User: Which surface of the target, a MarR family transcriptional regulator from Actinomycetes, does this 82-residue minibinder cover?

Target: MSEILDRALMLAEEMSGSIERAAANYGLTVPRLELLFVLGLEGECKQVELATFLDCSPRQVTALVDGLVASGHVVRTMPADDRRVRLVNLTDESRRIVDEVVSARVALAEWLFEGLDDDDLQTFGAVSERLVSRMGGRALSRLSAQ

Starting binder: SRAEAEVKVEMAYYLGRRLGLRSIDLPERDRRPVLEAYRRGVTAAERARRETGDPEAVLREYREMLRELNRLRRAYKAAQAQ

This is the structural model for those sequences.
């Protein structure tokens, strides 16, 4: 059991560091990168719609968008016919970043899983999902021994 | 294009994981419907991939999953704010 745990920890560290490094290489935090993903998926969005997609408060989404405007990754506009609406869209640079990050994830997965049996991949996926659910961030945050 | 659809599939799947498997912001009782919706969506998307091989069909299933996850979370938040 401890050997399997050690292997899982090593894999998790490698994967986690890779995701954070990818975001940091472009001057992004993970939450900001996730916002760019929503725009890549949906195109131009109302700022209030981004809060729904990301399941965060209006204040949180405003802070994310403000940071991304300041860093040149999104543009925010207001339609002339409704100044209360905030539209958010990717810049050409952030479009390239999203495409590069997602393509790199696909390529990593293809390389990493090449030659593995489909049953092994299914089992790995199912076990990984179960373990992630069991650990859920609140258990690790010392929310309760209750 | 096919390549564009695959990128969108990856983005939709990633966002679905964030909302489904990482439902740490909900009370334990309210997590169950969210996790069930996530698992149904993944199952439907995997079936679409297997049966059609078409990334647009896979994307459609993940988008439906995202809509359901967002609906469940909005309903919970509305009940809290009342």
């Amino acid at each position: 059991m401890s050997e399997i745990l050690d292997r899982a920890l090593m894999l998790a560290e490698e994967m986690s560091g890779s995701i954070e490094r990818a975001a940091a290489n472009y001057g992004l935090t993970v939450p900001r990168l996730e916002l760019l993903f929503v725009l890549g998926l949906e195109g131009e969005c109302k700022q209030v719609e981004l809060a729904t997609f990301l399941d965060c408060s209006p204040r949180q989404v405003t802070a994310l968008v403000d940071g991304l405007v300041a860093s040149g990754h999104v543009v925010r506009t207001m339609p002339a016919d409704d100044r209360r609406v905030r539209l958010v869209n990717l810049t050409d640079e952030s479009r390239r970043i999203v495409d590069e990050v997602v393509s790199a994830r696909v390529a990593l997965a293809e390389w990493l899983f090449e030659g593995l049996d489909d049953d092994d991949l299914q089992t790995f996926g199912a076990v990984s999902e179960r373990l992630v659910s069991r650990m859920g961030g609140r258990a690790l945050s010392r929310l309760s021994a209750q | 294009s096919r390549a564009e659809a695959e990128v969108k599939v990856e983005m939709a799947y990633y966002l679905g994981r964030r909302l489904g498997l990482r439902s740490i912001d909900l009370p334990e009782r309210d997590r169950r419907p969210v996790l069930e919706a996530y698992r149904r969506g993944v199952t439907a998307a995997e079936r679409a991939r297997r049966e059609t091989g078409d990334p647009e069909a896979v994307l459609r299933e993940y988008r439906e999953m995202l809509r359901e996850l967002n609906r469940l979370r909005r309903a919970y938040k509305a009940a809290q704010a009342q």

Advisor: It covers the target's helical face from Glu34 to Glu42, the stretch from Thr52 to Asp55, and patches around Val102 and Arg138. All structures and outcomes here are computed predictions, with no measurement behind them.

User: The first step changes binder methionine 11 to leucine. What happens?

Advisor: Met11, in helix 1, rests against target Phe37, Gly40, Leu41 and Val98. The edit ranks far better and becomes the baseline, the design that further edits build on. Leucine keeps those partners and adds target Val102, probably because its branched shape fits this hydrophobic patch more closely. Elsewhere, binder Tyr14, Leu15 and Arg31 gain contacts, while Ile24 loses its packing.

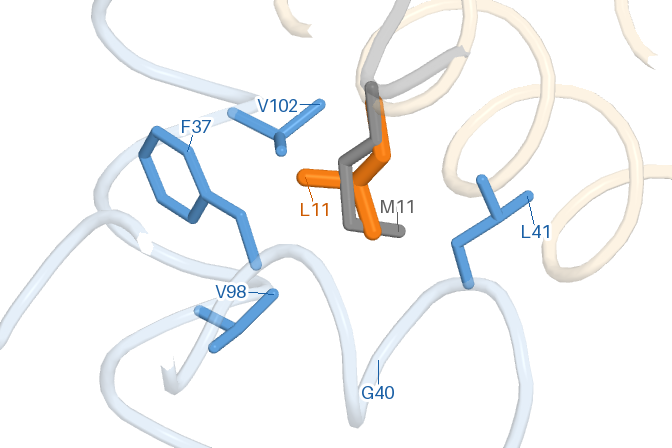
Methionine 11 to leucine, with the old side chain gray, the new one orange, and target Phe37, Gly40, Leu41, Val98 and Val102 blue. Only one of the repeated predictions is pictured each time, with dashes for its possible hydrogen bonds; the description keeps to bonds found in a majority of the models.

User: And threonine 43 to arginine?

Advisor: Thr43, in helix 2, has no stable partner. The variant ranks about the same and is not kept. Arginine forms a salt bridge with target Glu129, perhaps offset by binder Arg74 leaving target Thr52.

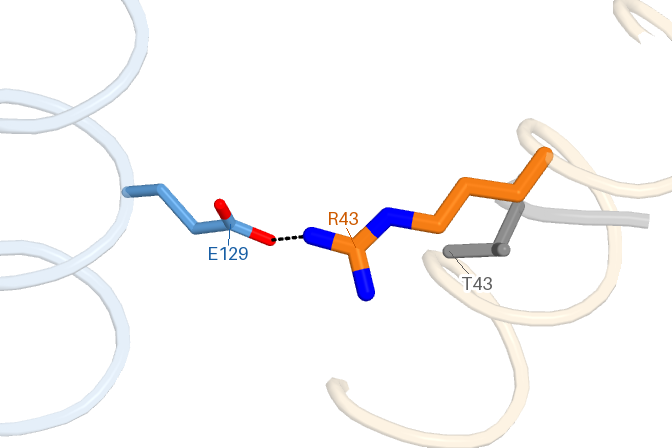
Threonine 43 to arginine, with target Glu129.

User: What about isoleucine 24 to valine?

Advisor: In this baseline, Ile24 of helix 1 makes no lasting contact. The ranking hardly moves, so isoleucine stays. Valine only grazes target Ser141, suggesting that little depends on this side chain.

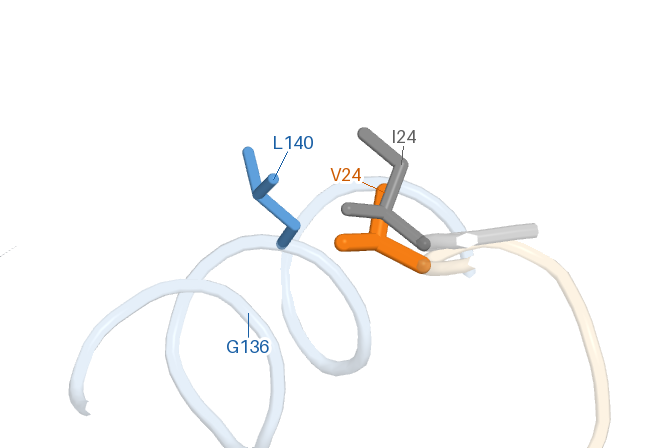
Isoleucine 24 to valine, with target Gly136 and Leu140.

User: Alanine 12 to tyrosine?

Advisor: Ala12, in helix 1, sits against target Leu41. Tyrosine ranks far worse and is dropped. The binder can no longer be placed reliably, plausibly because the ring needs more room than this spot offers.

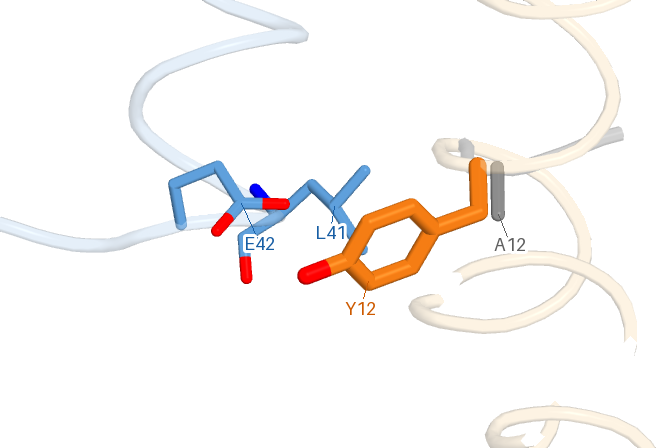
Alanine 12 to tyrosine, laid onto the baseline pose, with target Leu41 and Glu42.

User: How does arginine 18 to tyrosine fare?

Advisor: Arg18, in helix 1, touches target Glu34 and Leu54, forming a salt bridge with the first and a hydrogen bond to the second's backbone. By the score, the edit is far inferior. Tyrosine merely lies against Glu34, so losing both polar links is the likely cost.

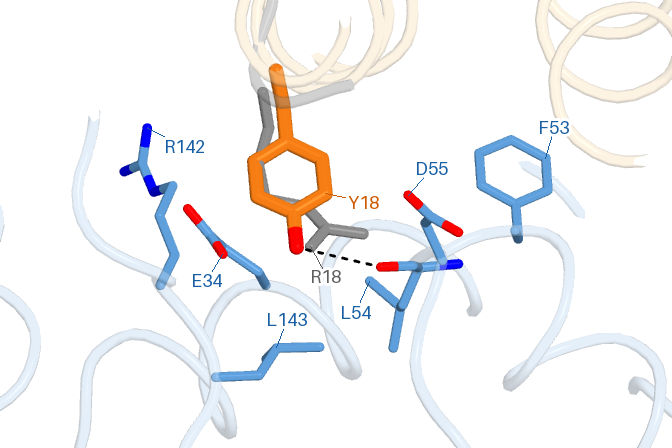
Arginine 18 to tyrosine, with target residues including Glu34 and Leu54.

User: Aspartate 25 to tyrosine?

Advisor: Asp25, in helix 1, has no consistent contact with the target, yet this step ranks far worse. Tyrosine just brushes target Leu143, and binder Ile24 meets target Gly136. These contacts do not explain the drop.

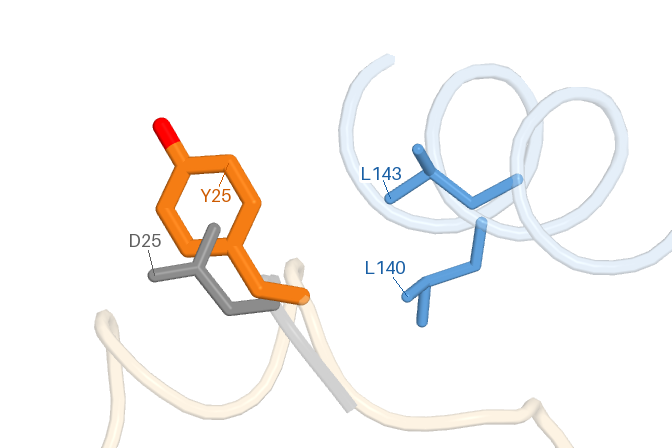
Aspartate 25 to tyrosine, with target Leu140 and Leu143.

User: What does asparagine 70 to glycine do?

Advisor: Asn70, in helix 3, leans on target Thr52. The result is about level with the baseline, which stands. Glycine gives up that contact, so asparagine seems to contribute little.

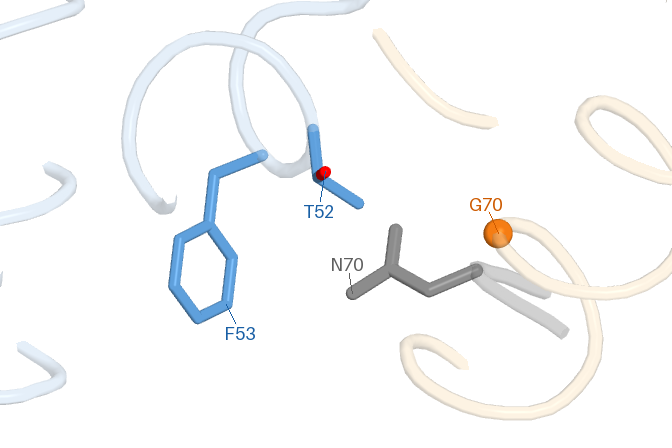
Asparagine 70 to glycine, with target Thr52 and Phe53.

User: And aspartate 25 to lysine?

Advisor: Asp25 again starts without a steady partner. Lysine ranks about the same and is not adopted. It finds no partner either, which suggests that charge matters little here and that tyrosine's penalty has another source.

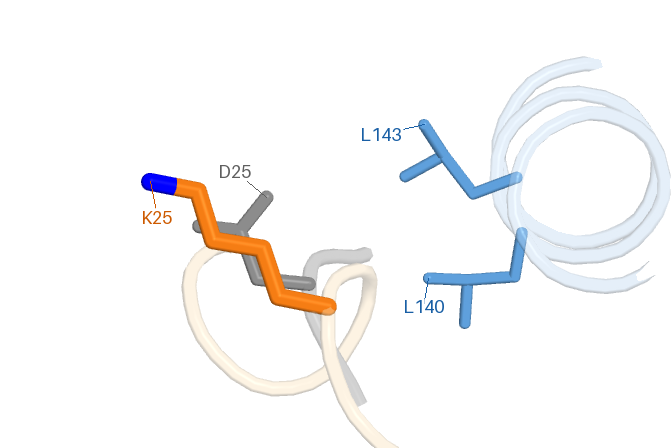
Aspartate 25 to lysine, with target Leu140 and Leu143.

User: Asparagine 70 to arginine?

Advisor: Asn70 still touches target Thr52. This edit is superior by the score and joins Leu11 in the baseline. Arginine hydrogen-bonds to Thr52 and lies against target Phe53, although binder Arg39 loses its bond to target Ser133. Its long chain and polar tip probably provide a reach that asparagine and glycine lack.

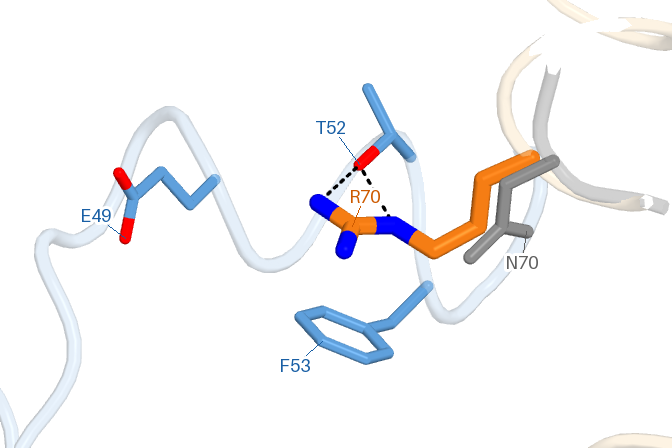
Asparagine 70 to arginine, with target Glu49, Thr52 and Phe53.

User: What comes of leucine 19 to histidine?

Advisor: Leu19, in helix 1, lies against target Asp55. Histidine ranks far worse. The binder takes a different pose, with His19 on target Glu34 and Phe37, so the polar ring may fit poorly where leucine sits.

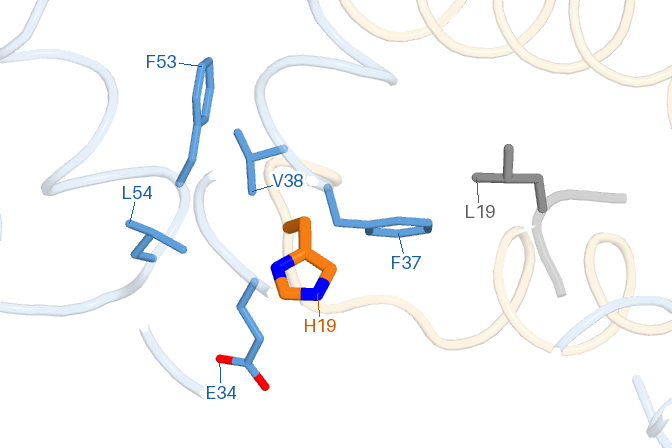
Leucine 19 to histidine, with the old binder laid onto the new pose near target Glu34, Phe37 and Val38.

User: Arginine 18 to glutamate?

Advisor: Arg18 links target Glu34 and the Leu54 backbone. Reversing its charge ranks worse. Glutamate sits close to the equally negative Glu34, and repulsion likely drives the accompanying shift in pose. Binder Arg70 trades its bond to target Thr52 for a salt bridge with target Glu42.

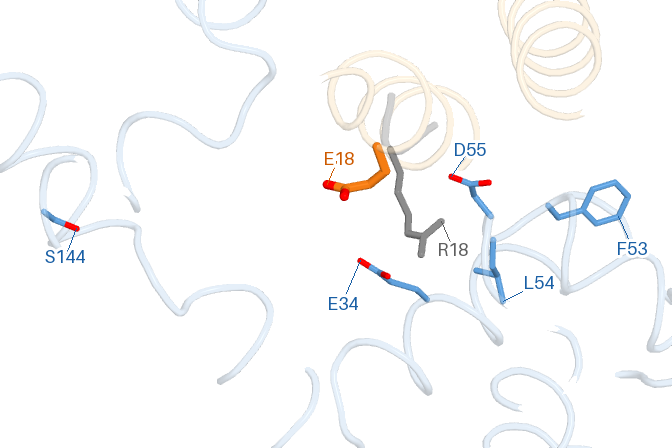
Arginine 18 to glutamate, with target Glu34, Leu54 and their neighbors.

User: How about leucine 19 to valine?

Advisor: Leu19's partner is target Asp55. Valine is inferior by the score. It scarcely reaches target Phe53, and binder Arg18 and Arg70 lose their hydrogen bonds to target Leu54 and Thr52, though binder Arg22 picks up the Leu54 backbone. Leucine's length may help keep this region seated.

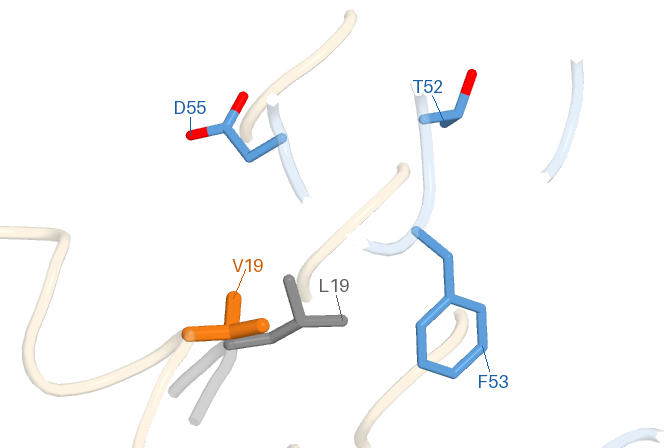
Leucine 19 to valine, with target Thr52, Phe53 and Asp55.

User: Glutamate 10 to tyrosine?

Advisor: Glu10, in helix 1, rests on target Val102 and Val106. The two designs roughly tie, so glutamate stays. Tyrosine keeps Val102 and exchanges Val106 for packing and a hydrogen bond with target Arg105, which binder Tyr14 no longer touches. The gains and losses may cancel.

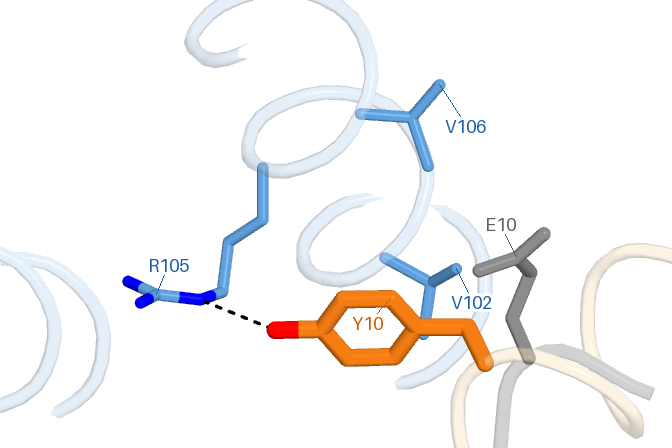
Glutamate 10 to tyrosine, with target Val102, Arg105 and Val106.

User: What happens with leucine 21 to arginine?

Advisor: Leu21, in helix 1, contacts target Ser141. The step ranks worse. Arginine only skims target Leu140 and Ser144, while binder Tyr14 loses target Arg105 and binder Arg18 loses target Leu54. Leucine's packing may support those neighbors.

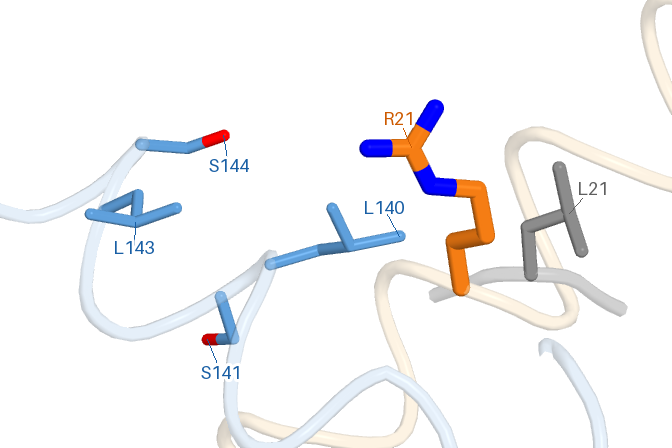
Leucine 21 to arginine, with target Leu140, Ser141, Leu143 and Ser144.

User: Arginine 73 to glutamine?

Advisor: Arg73, in helix 3, meets target Asp55 in a salt bridge. By the score, glutamine is inferior. It still touches Asp55 and hydrogen-bonds to it, but a neutral amide probably cannot replace the charge pair. Binder Arg18 also lets go of target Leu54.

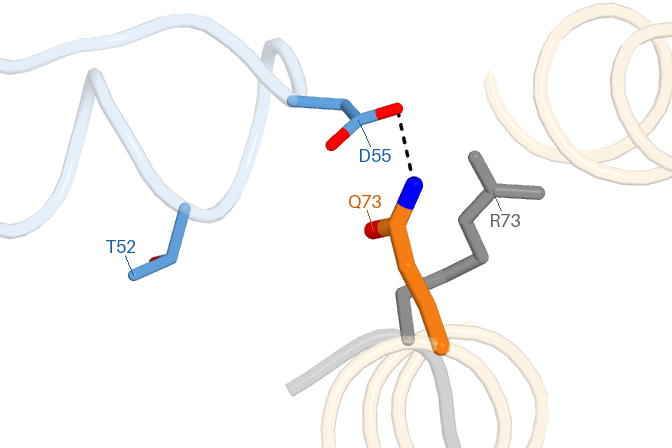
Arginine 73 to glutamine, with target Thr52 and Asp55.

User: And leucine 15 to glutamine?

Advisor: Leu15, in helix 1, covers target Phe37 and Val38. This variant ranks worse. Glutamine instead bonds to the backbone of target Phe53, apparently a poor exchange for hydrophobic packing. Binder Arg70 also swaps its bond to target Thr52 for a salt bridge with target Glu42.

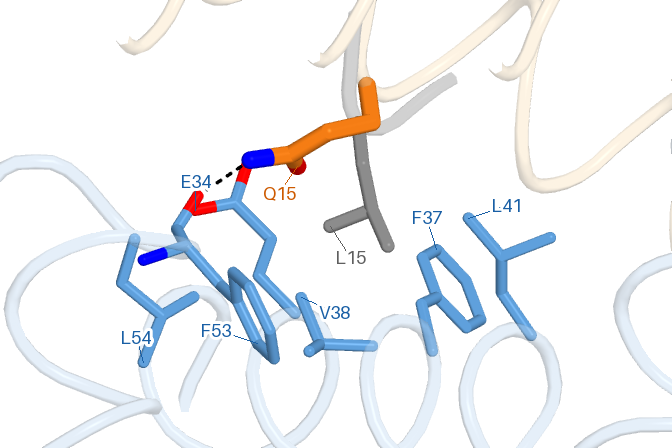
Leucine 15 to glutamine, with target residues including Phe37, Val38 and Phe53.

User: Isoleucine 24 to glutamine?

Advisor: In the current baseline, Ile24 touches target Arg138. The ranking is essentially unchanged, and the edit is left out. Glutamine makes only glancing contact with target Gly137; like valine, it points to a tolerant position.

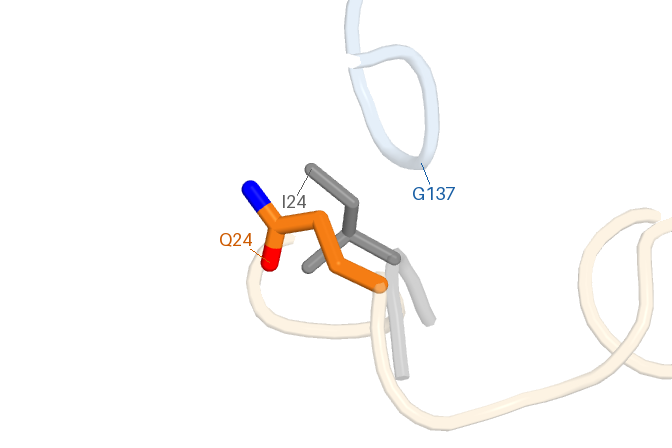
Isoleucine 24 to glutamine, with the old binder laid onto the new pose near target Gly137.

User: What about alanine 12 to leucine?

Advisor: Ala12 abuts target Leu41. Leucine is far inferior by the score. It keeps that contact, but binder Arg18 loses its packing against target Glu34 and Leu54, along with the backbone bond. As with tyrosine, extra bulk probably stops helix 1 from settling closely.

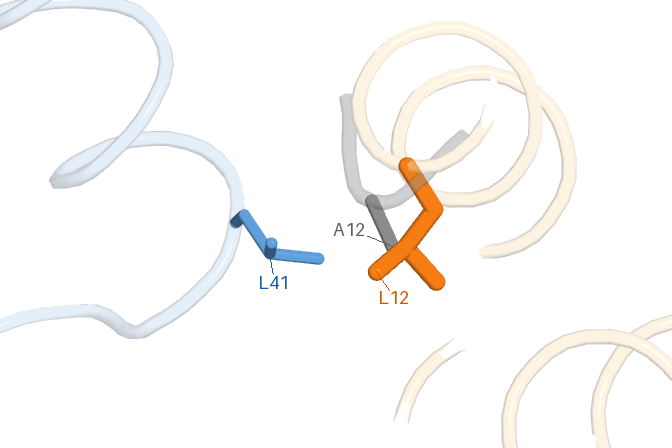
Alanine 12 to leucine, with target Leu41.

User: And arginine 18 to tyrosine, now with binder Arg70 present?

Advisor: Arg18 holds target Glu34 and Leu54 as before. The edit ranks worse. This time tyrosine both touches Glu34 and bonds to the Leu54 backbone, but it cannot form the salt bridge, and binder Arg70 loses its hydrogen bond to target Thr52. Every replacement tried at position 18 removes the positive charge, the likeliest shared cause.

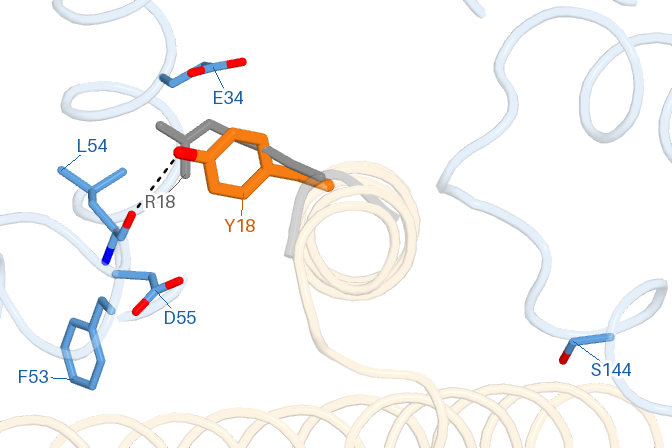
Arginine 18 to tyrosine, with target Glu34, Phe53, Leu54 and Asp55.

User: Which design is best overall, and what does this target want?

Advisor: The best carries methionine 11 to leucine and asparagine 70 to arginine. It ranks far better than the start, and its interface is predicted with confidence.

Final binder: SRAEAEVKVELAYYLGRRLGLRSIDLPERDRRPVLEAYRRGVTAAERARRETGDPEAVLREYREMLRELRRLRRAYKAAQAQ

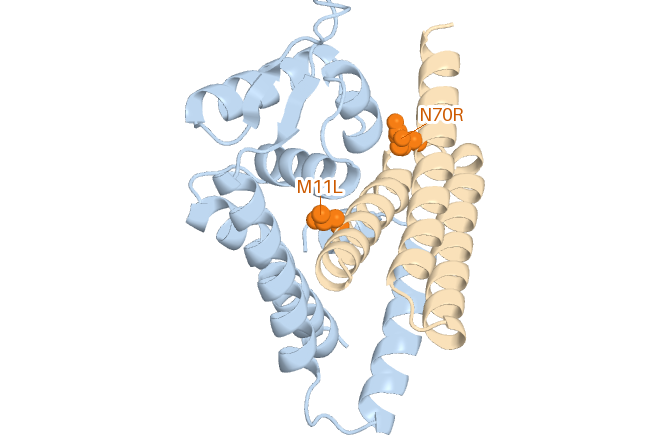
The whole final complex, with the target pale blue, the binder pale orange, and side chains that differ from the start as orange spheres.

The predictions favor a close hydrophobic fit along binder helix 1: leucines at 11 and 15 over the target's Phe37 patch, and a small alanine at 12 against target Leu41. Leucine is also preferred to the alternatives tried at binder positions 19 and 21.

Around that core, they favor long, positive side chains: binder Arg18 at target Glu34 and Leu54, binder Arg73 at target Asp55, and binder Arg70 at target Thr52 and Phe53. Binder positions 10, 24 and 43 accept the edits tried without a clear gain, even when a new polar bond forms.

The predictions argue against bulk at binder position 12, glutamine at 15, histidine or valine at 19, arginine at 21, tyrosine at 25, and removing the positive charge at 18 or 73.